Antibody edits against a CXXC zinc binding protein

The target is a CXXC motif containing zinc binding protein from Plagiorchiida, possibly one domain of it.

Target sequence: MRIGLQLKCDLTNLTDLLPSGQDFRWYVQVRCSNCGQESPDMVYICPGERVALKDSRGDASLTIRCKFCNRVSSVDLLSETQAAYTAEDSGQFKTIVVFECRGLELLKFSPRVGWTARGVTSDTLFSDVSLTDNNWCDYDDSGQCEVNIFNVESRFVKLT

Starting antibody Fv, numbered sequentially along each chain: VH: QVQLQQSGGGSVKPGGSLKLSCSASGFTVSDYMMSWVRQTPEKRLEWVASMDTEGDSFYPDTVKGRFTISRDTVKNIVYLQMSSLRSEDTAMYYCVRDDGYLDYWGQGTTVTVSS VL: DVLLTQTPLSLPVSLGEQASISCRSSQSLVDVFGQNDLEWYLQKPGQSPKLLIYKVSNRASGVPDRFSGSGSGTDFTLKISRVEAEDLGIYYCFQSIGITDTFGGGTKLEIK

Here is the predicted structure of the unmutated complex.
């Protein structure tokens, strides 16, 4: 089953909010679809970390075994679906990546660290953007303006 | 009562093939994860194959591409097809039921690979 | 792969004495659901291995209460409070946190 991760936030003088590189960690809370057990903490999926099990696409995967019902389940990140959150998206939900899920539900996303963004007028690259507090701000020296990310929200949407 | 009855072992030369069988009674093999675990002459235990309830198979790198686990849900039998056998594959092979832990073990089948 | 290191490799004891076996994991055995996926198996002479302890500290059916397991994360211990002749054999710890399962090297419990 394909699940879209949607992001919504308010961008000020920023565009192209993206996770940076192969070491970016997608922190999610999961639930076993068979028995309903939830992860008590966030787990993560990382493109730069190999998963040796049943991966035909070469994408990053999380494979787990539920010890309550003995089901083997997986989540595959579909890297070709990754999209930037742009200034035009500001204030609206946009699908930024798609996951292929087998036997797991995705409950919550925590954006944490490792984002990049670009100044709208200056093309200044902001690296190591942290969304741990669901907001971030800086100053764009080239653009002579404040840059902000506010009101970060996320949700999971089932796709057909 | 749950029982796992194994057969199909023997001696082969390097490069040879064998197919091990595990006949289950008291439960349906497709309702559990089924595994093969081998014990070397040095008494080390090694997991070598598993099949989950969905029929997906899993292997360690040491045997991947050479061993295949399969099942016949009508006859209630689990198989381990071994090919390209090496001397280090010499072991006692156990068929094992997994219900979150390895709760029932077969009697073991000896496989010897020598020239 | 997760490496399990058991100590000691051989444990001579007198009947009625306490025995203690250690298992150390190269990485945490806490799974995504918060369970420690560590088990102990006993193989008596001439027999198949049998489950002794699951989820660190839970005794399998029919296992006497002189057997106890403890630990968390990477360090685990099996204790036998009073060793009996029927307890002799090889003890293995086992992890199944992911898909690739591994056993410890074994500890042979034998009479002094």
């Amino acid at each position: 089953m394909r699940i879209g991760l949607q992001l919504k936030c308010d961008l000020t003088n920023l565009t192209d909010l993206l996770p940076s590189g192969q070491d970016f960690r997608w922190y999610v809370q999961v639930r076993c679809s068979n028995c309903g057990q939830e992860s008590p903490d966030m787990v993560y999926i990382c493109p730069g970390e190999r998963v040796a099990l049943k991966d035909s696409r070469g994408d990053a995967s999380l494979t787990i075994r539920c010890k309550f019902c003995n089901r083997v389940s997986s989540v595959d990140l579909l890297s070709e679906t990754q999209a930037a959150y742009t200034a035009e998206d500001s204030g609206q939900f946009k699908t930024i990546v798609v996951f292929e899920c087998r036997g797991l539900e995705l409950l919550k996303f925590s954006p944490r660290v490792g984002w990049t963004a670009r100044g709208v007028t200056s093309d200044t690259l902001f690296s190591d953007v942290s969304l741990t507090d669901n907001n971030w701000c800086d100053y764009d020296d080239s653009g002579q303006c404040e840059v902000n990310i506010f009101n970060v929200e996320s949700r999971f949407v089932k796709l057909t | 009562q749950v029982q796992l009855q194994q057969s199909g072992g023997g001696s082969v030369k390097p490069g040879g093939s064998l197919k091990l069988s595990c006949s289950a009674s008291g439960f349906t093999v497709s309702d559990y994860m089924m595994s093969w675990v081998r014990q070397t002459p040095e008494k080390r235990l090694e997991w070598v194959a598993s099949m989950d309830t969905e029929g997906d198979s899993f292997y360690p790198d040491t045997v991947k591409g050479r061993f295949t686990i399969s099942r016949d849900t009508v006859k209630n039998i689990v198989y381990l097809q071994m090919s390209s056998l090496r001397s280090e594959d010499t072991a006692m092979y156990y068929c094992v039921r997994d219900d979150g832990y390895l709760d029932y073990w077969g009697q073991g089948t000896t496989v010897t690979v020598s020239s | 792969d997760v490496l399990l290191t058991q100590t000691p490799l051989s444990l001579p004891v007198s009947l009625g004495e306490q025995a203690s076996i250690s298992c150390r994991s190269s990485q945490s055995l806490v799974d995504v659901f918060g369970q420690n996926d560590l088990e102990w198996y006993l193989q008596k002479p001439g027999q198949s291995p049998k489950l002794l302890i699951y989820k660190v500290s839970n005794r399998a059916s029919g296992v006497p209460d002189r057997f106890s397991g403890s630990g968390s994360g990477t360090d685990f211990t099996l204790k036998i409070s009073r060793v009996e002749a029927e307890d002799l054999g090889i003890y293995y710890c086992f992890q199944s946190i992911g898909i690739t399962d591994t056993f410890g090297g074994g500890t042979k419990l034998e009479i002094k």

All structures and binding effects here are computed predictions, not measurements.

1. Problem: Heavy Asp98 in CDR-H3 forms a salt bridge with target Arg65 and a backbone hydrogen bond to Asn70, while light Asp37 in CDR-L1 rests against target Lys67. Predict the consequence of heavy D98E with light D37A for target engagement. Solution: Probably weaker engagement. Glu98 keeps both interactions, but Ala37 hardly reaches Lys67, and light Ser96 loses its backbone hydrogen bond to that lysine. Loosening around Lys67 may be the cost, though neither edit is isolated. The starting design remains the reference.

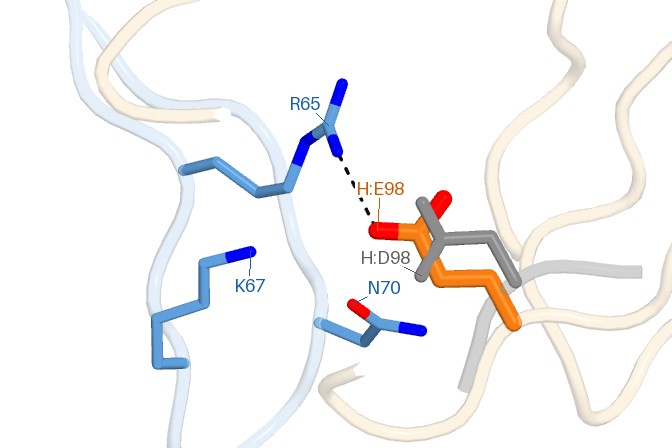
Heavy D98E near target Arg65, Lys67 and Asn70, with the old side chain gray, the new one orange and target residues blue. These views use one predicted model apiece and draw its polar contacts as dashes; the text follows the consensus of the predictions, so the two can differ.

2. Problem: Light Gly98 in CDR-L3 grazes target Arg65. If you tried light G98E, what outcome for binding would you anticipate? Solution: Essentially no predicted change. Glu98 finds no lasting partner, so its charge apparently goes unused. Heavy Asp52 gains contact with target Val72, but the reference stands.

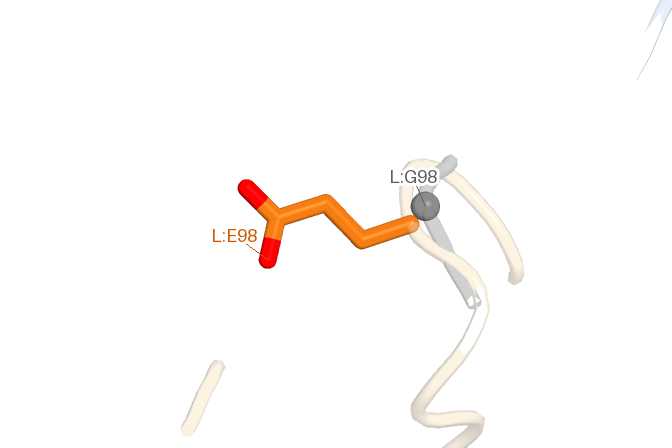
Light G98E, with no target residue close enough to draw.

3. Problem: Heavy Asp99 in CDR-H3 just brushes target Asn70. Suppose heavy D99N were introduced. What would happen to binding? Solution: Probably little change at all. Asn99 makes the same faint contact, suggesting that the charge matters little in this setting. The edit is not kept.

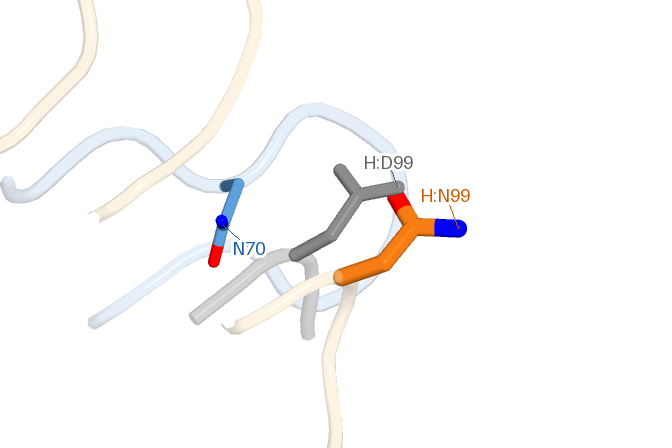
Heavy D99N beside target Asn70.

4. Problem: Heavy Phe58 in CDR-H2 lies against target Val72, and light Ile99 in CDR-L3 touches target Thr63 and Val72. Predict the consequence of heavy F58Y with light I99L. Solution: Probably stronger engagement. Leu99 keeps both contacts, while Tyr58 only skims Val72. Leucine's branching may fit this strand surface better, but the contacts do not explain the gain. Both edits enter the reference.

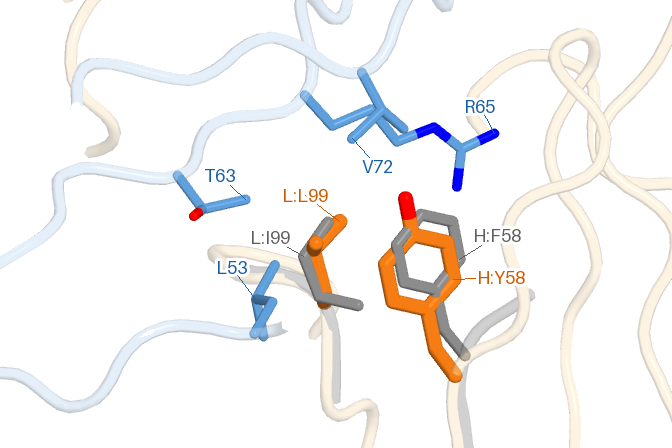
Light I99L and heavy F58Y near target Leu53, Thr63, Arg65 and Val72.

5. Problem: In the reference, heavy Asp56 in CDR-H2 forms a salt bridge with target Lys54, and light Asp31 in CDR-L1 grazes target Lys67. What would you anticipate from heavy D56N with light D31N? Solution: A decline in predicted binding. Asn56 has no stable contact, while Asn31 hydrogen bonds to the Arg65 backbone. Light Phe33 and Gln35 leave target Phe68 for other contacts, and light Ser96 loses its backbone bond to Lys67. Either the missing charges or the rearranged contacts could be responsible. The mutant is dropped.

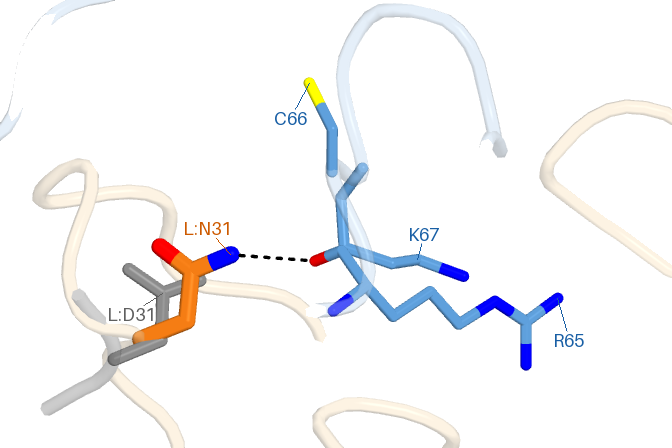
Light D31N beside target Arg65, Cys66 and Lys67.

6. Problem: Heavy Asp98 bonds with target Arg65 and Asn70, and light Phe33 in CDR-L1 nestles among target Gln37, Glu38, Ile64, Cys66 and Phe68. Suppose heavy D98E and light F33R were introduced. What would happen to binding? Solution: It would probably weaken greatly. No reliable bound arrangement emerges, so new contacts cannot be assigned. Glu98 preserved its interactions in mutant 1, which casts suspicion on arginine, a charged replacement for a ring in a partly hydrophobic site. The reference stands.

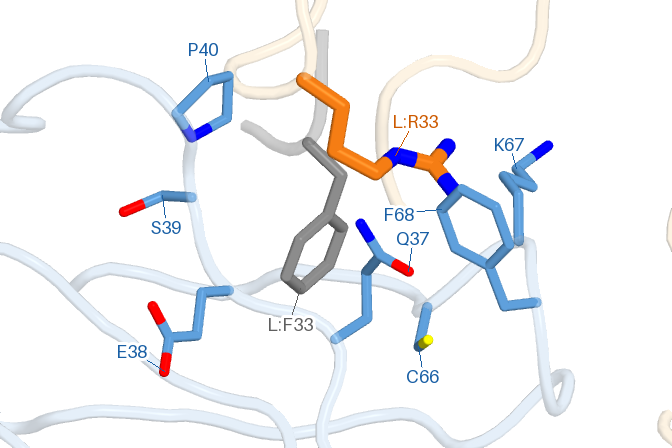
Light F33R overlaid on the earlier design's pose, near target Gln37, Glu38, Cys66 and Phe68.

7. Problem: Heavy Tyr58 skims target Val72, while light Phe33 occupies its site beside target Ile64, Cys66 and Phe68. Predict the consequence of heavy Y58L with light F33V. Solution: Probably much weaker engagement. The complex cannot be modelled with confidence. Valine is hydrophobic but may be too small to replace the ring, although Leu58 could contribute too. Neither edit is kept.

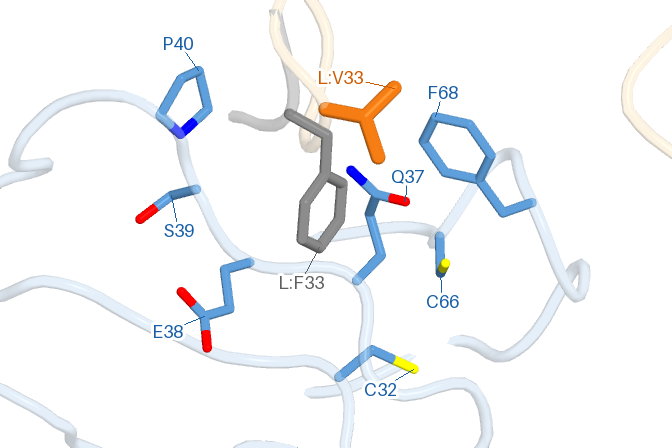
Light F33V overlaid on the earlier design's pose, near target Cys32, Gln37, Glu38, Cys66 and Phe68.

8. Problem: Heavy Thr53 in CDR-H2 and light Thr100 in CDR-L3 make no consistent target contact. If you tried heavy T53L with light T100L, what would you anticipate? Solution: An improvement in predicted binding. Heavy Leu53 settles against target Asn70, and light Leu100 just reaches target Leu53. Heavy Asp99 gains a hydrogen bond to Asn70 as heavy Asp98 loses its own, and light Asp37 forms a salt bridge with Lys67. The larger side chains plausibly extend the interface, though their shares are unknown. This mutant becomes the reference.

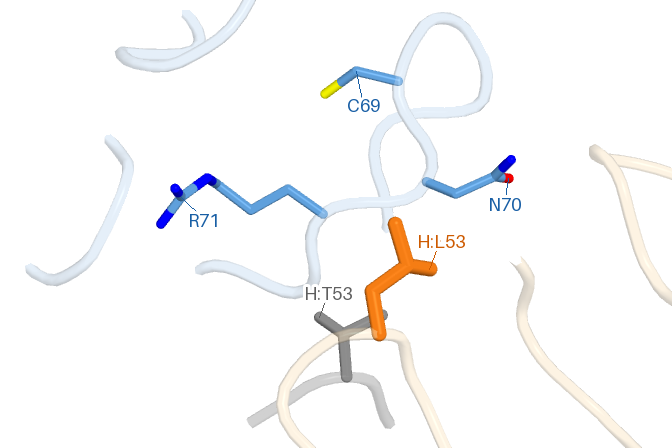
Heavy T53L near target Cys69, Asn70 and Arg71.

9. Problem: Heavy Asp52 in CDR-H2 touches target Val72, and light Gln35 in CDR-L1 touches target Phe68. Suppose heavy D52I and light Q35W were introduced. What would happen to binding? Solution: It would probably weaken. Both replacements keep their partners, but light Phe33 loses Phe68 and light Asp37 loses its salt bridge to Lys67. The bulky tryptophan may disturb its loop neighbors, though Ile52 cannot be ruled out. The reference is unchanged.

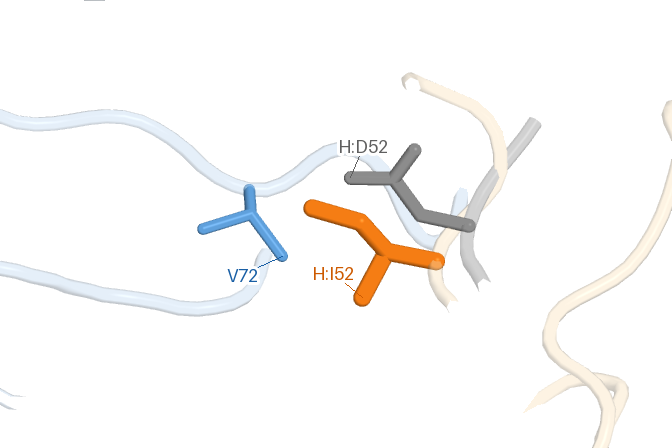
Heavy D52I beside target Val72.

10. Problem: Light Phe33 contacts target Cys32, Gln37, Glu38, Ile64, Cys66 and Phe68, while neighboring light Gly34 grazes target Pro40. Predict the consequence of light F33V with G34Y. Solution: Probably much weaker engagement. No dependable binding geometry is found. A ring one position along apparently cannot stand in for Phe33, and replacing glycine may also strain the loop. The mutant is set aside.

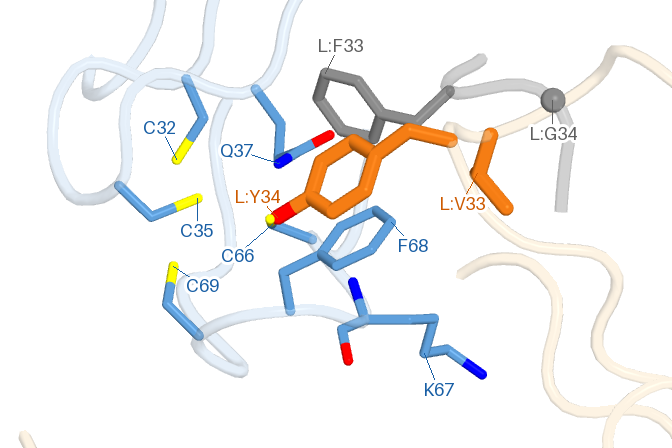
Light F33V and G34Y overlaid on the earlier design's pose, near target Cys32, Gln37, Cys66, Lys67 and Phe68.

11. Problem: Heavy Met33 in CDR-H1 lies against target Arg65. If you tried heavy M33W, what would you anticipate? Solution: An improvement in predicted binding. Trp33 keeps Arg65, reaches Val72 and hydrogen bonds to the Asn70 backbone. The indole likely suits this spot because it combines a broad face for packing with an NH donor. This single edit joins the reference.

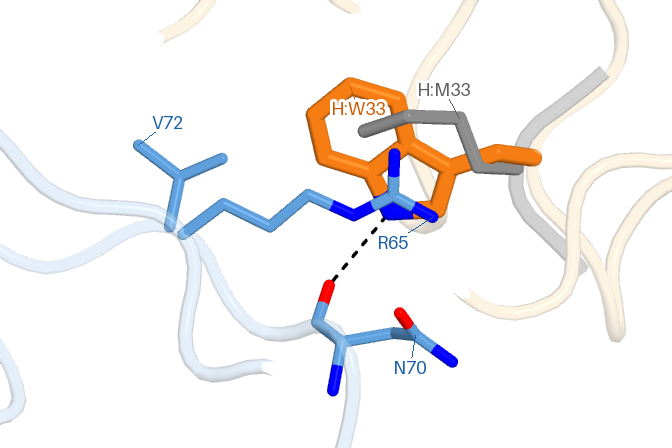
Heavy M33W among target Arg65, Asn70 and Val72.

12. Problem: Heavy Trp33 now engages target Arg65, Val72 and the Asn70 backbone. Suppose heavy W33E were introduced. What would happen to binding? Solution: It would probably weaken greatly. Glu33 trades the ring's contacts for a salt bridge to Arg65, which light Asp101 also pairs with. Heavy Leu53 and Asp99 lose Asn70, although heavy Asp98 regains it, and the light Asp37 bridge to Lys67 breaks. Charge pairing seems a poor substitute for bulk here. Trp33 stays.

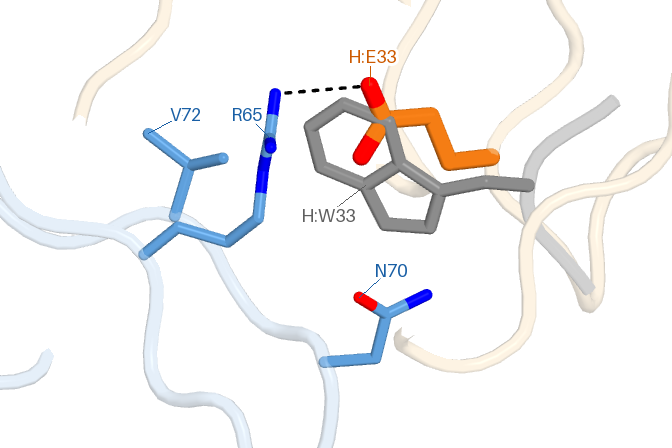
Heavy W33E among target Arg65, Asn70 and Val72.

13. Problem: Heavy Tyr58 skims target Val72, and light Val32 in CDR-L1 sits against target Val43 and Ile64. Predict the consequence of heavy Y58S with light V32I. Solution: Probably weaker engagement. Ser58 makes no steady contact, while Ile32 keeps both partners. Losing the ring or crowding the valine's site could each be the cause. Neither edit is carried forward.

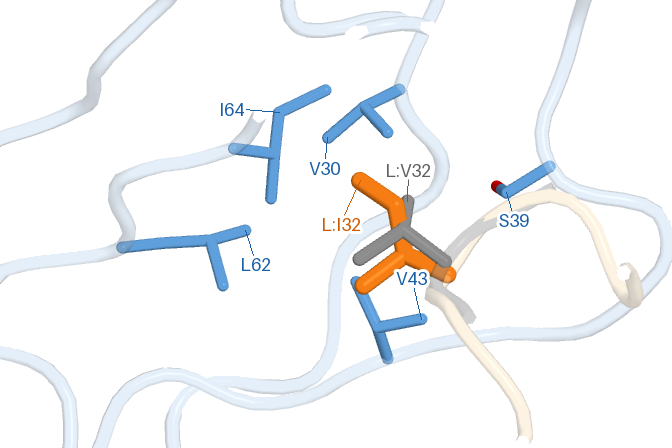
Light V32I near target Val30, Ser39, Val43, Leu62 and Ile64.

14. Problem: Heavy Asp98 forms a salt bridge with target Arg65. If you tried heavy D98L, what would you anticipate? Solution: A decline in predicted binding. Leu98 scarcely touches the arginine. Light Gly98 and Asp101 pick up Arg65, and light Leu99 regains Thr63, but these apparently do not make up for the lost charge pair. Asp98 stays.

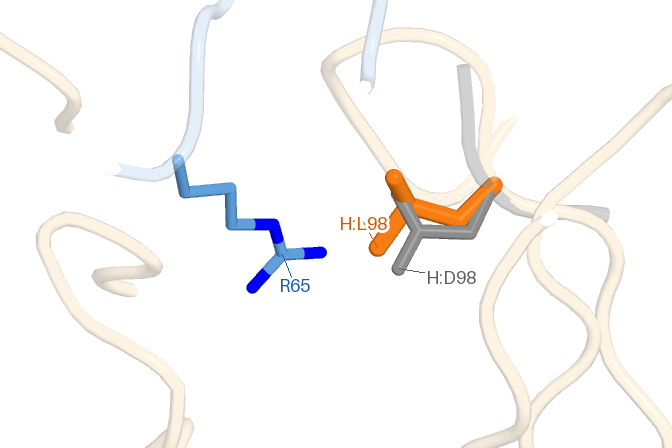
Heavy D98L beside target Arg65.

The best design is mutant 11, which carries heavy M33W, T53L and F58Y with light I99L and T100L. Its interface is confidently modelled, and its predicted binding is far better than that of the starting design.

Final sequence: VH: QVQLQQSGGGSVKPGGSLKLSCSASGFTVSDYWMSWVRQTPEKRLEWVASMDLEGDSYYPDTVKGRFTISRDTVKNIVYLQMSSLRSEDTAMYYCVRDDGYLDYWGQGTTVTVSS VL: DVLLTQTPLSLPVSLGEQASISCRSSQSLVDVFGQNDLEWYLQKPGQSPKLLIYKVSNRASGVPDRFSGSGSGTDFTLKISRVEAEDLGIYYCFQSIGLLDTFGGGTKLEIK

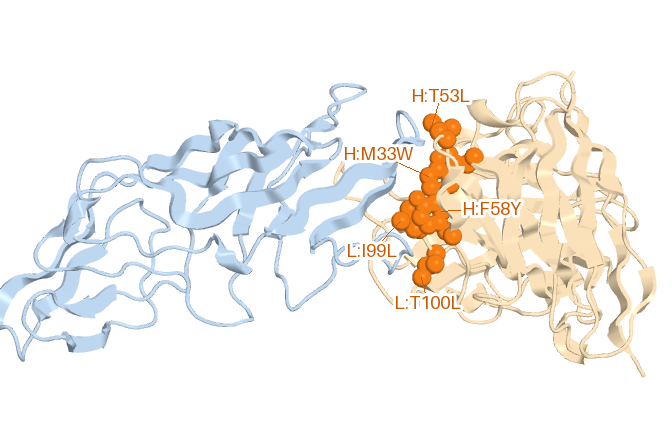
The final complex, with the target pale blue, the binder pale orange and side chains that differ from the start as orange spheres.

For this target, the predictions favor two aromatic anchors. Heavy Trp33 covers target Arg65 and Val72 while bonding to the Asn70 backbone. Light Phe33 fills the site around target Cys32, Ile64, Cys66 and Phe68; every mutant replacing it fares far worse, though each carries a second edit.

Around these anchors, the models favor acids facing the target's basic residues: heavy Asp98 at Arg65, light Asp37 at Lys67 and, untested by edits, heavy Glu54 at Arg71. Heavy Asp99 and Gly100 hydrogen bond to target Asn70, and light Ser96 to Lys67. Aliphatic side chains complete the surface, with light Val32 on target Val43 and Ile64, light Leu99 on Val72, light Leu100 on Leu53 and heavy Leu53 on Asn70.

The predictions argue against an acid at heavy 33 or leucine at heavy 98. Less certainly, because the edits come in pairs, they discourage shrinking or charging light 33, removing the ring at heavy 58, and disturbing the CDR-L1 contacts with target Lys67 and Phe68.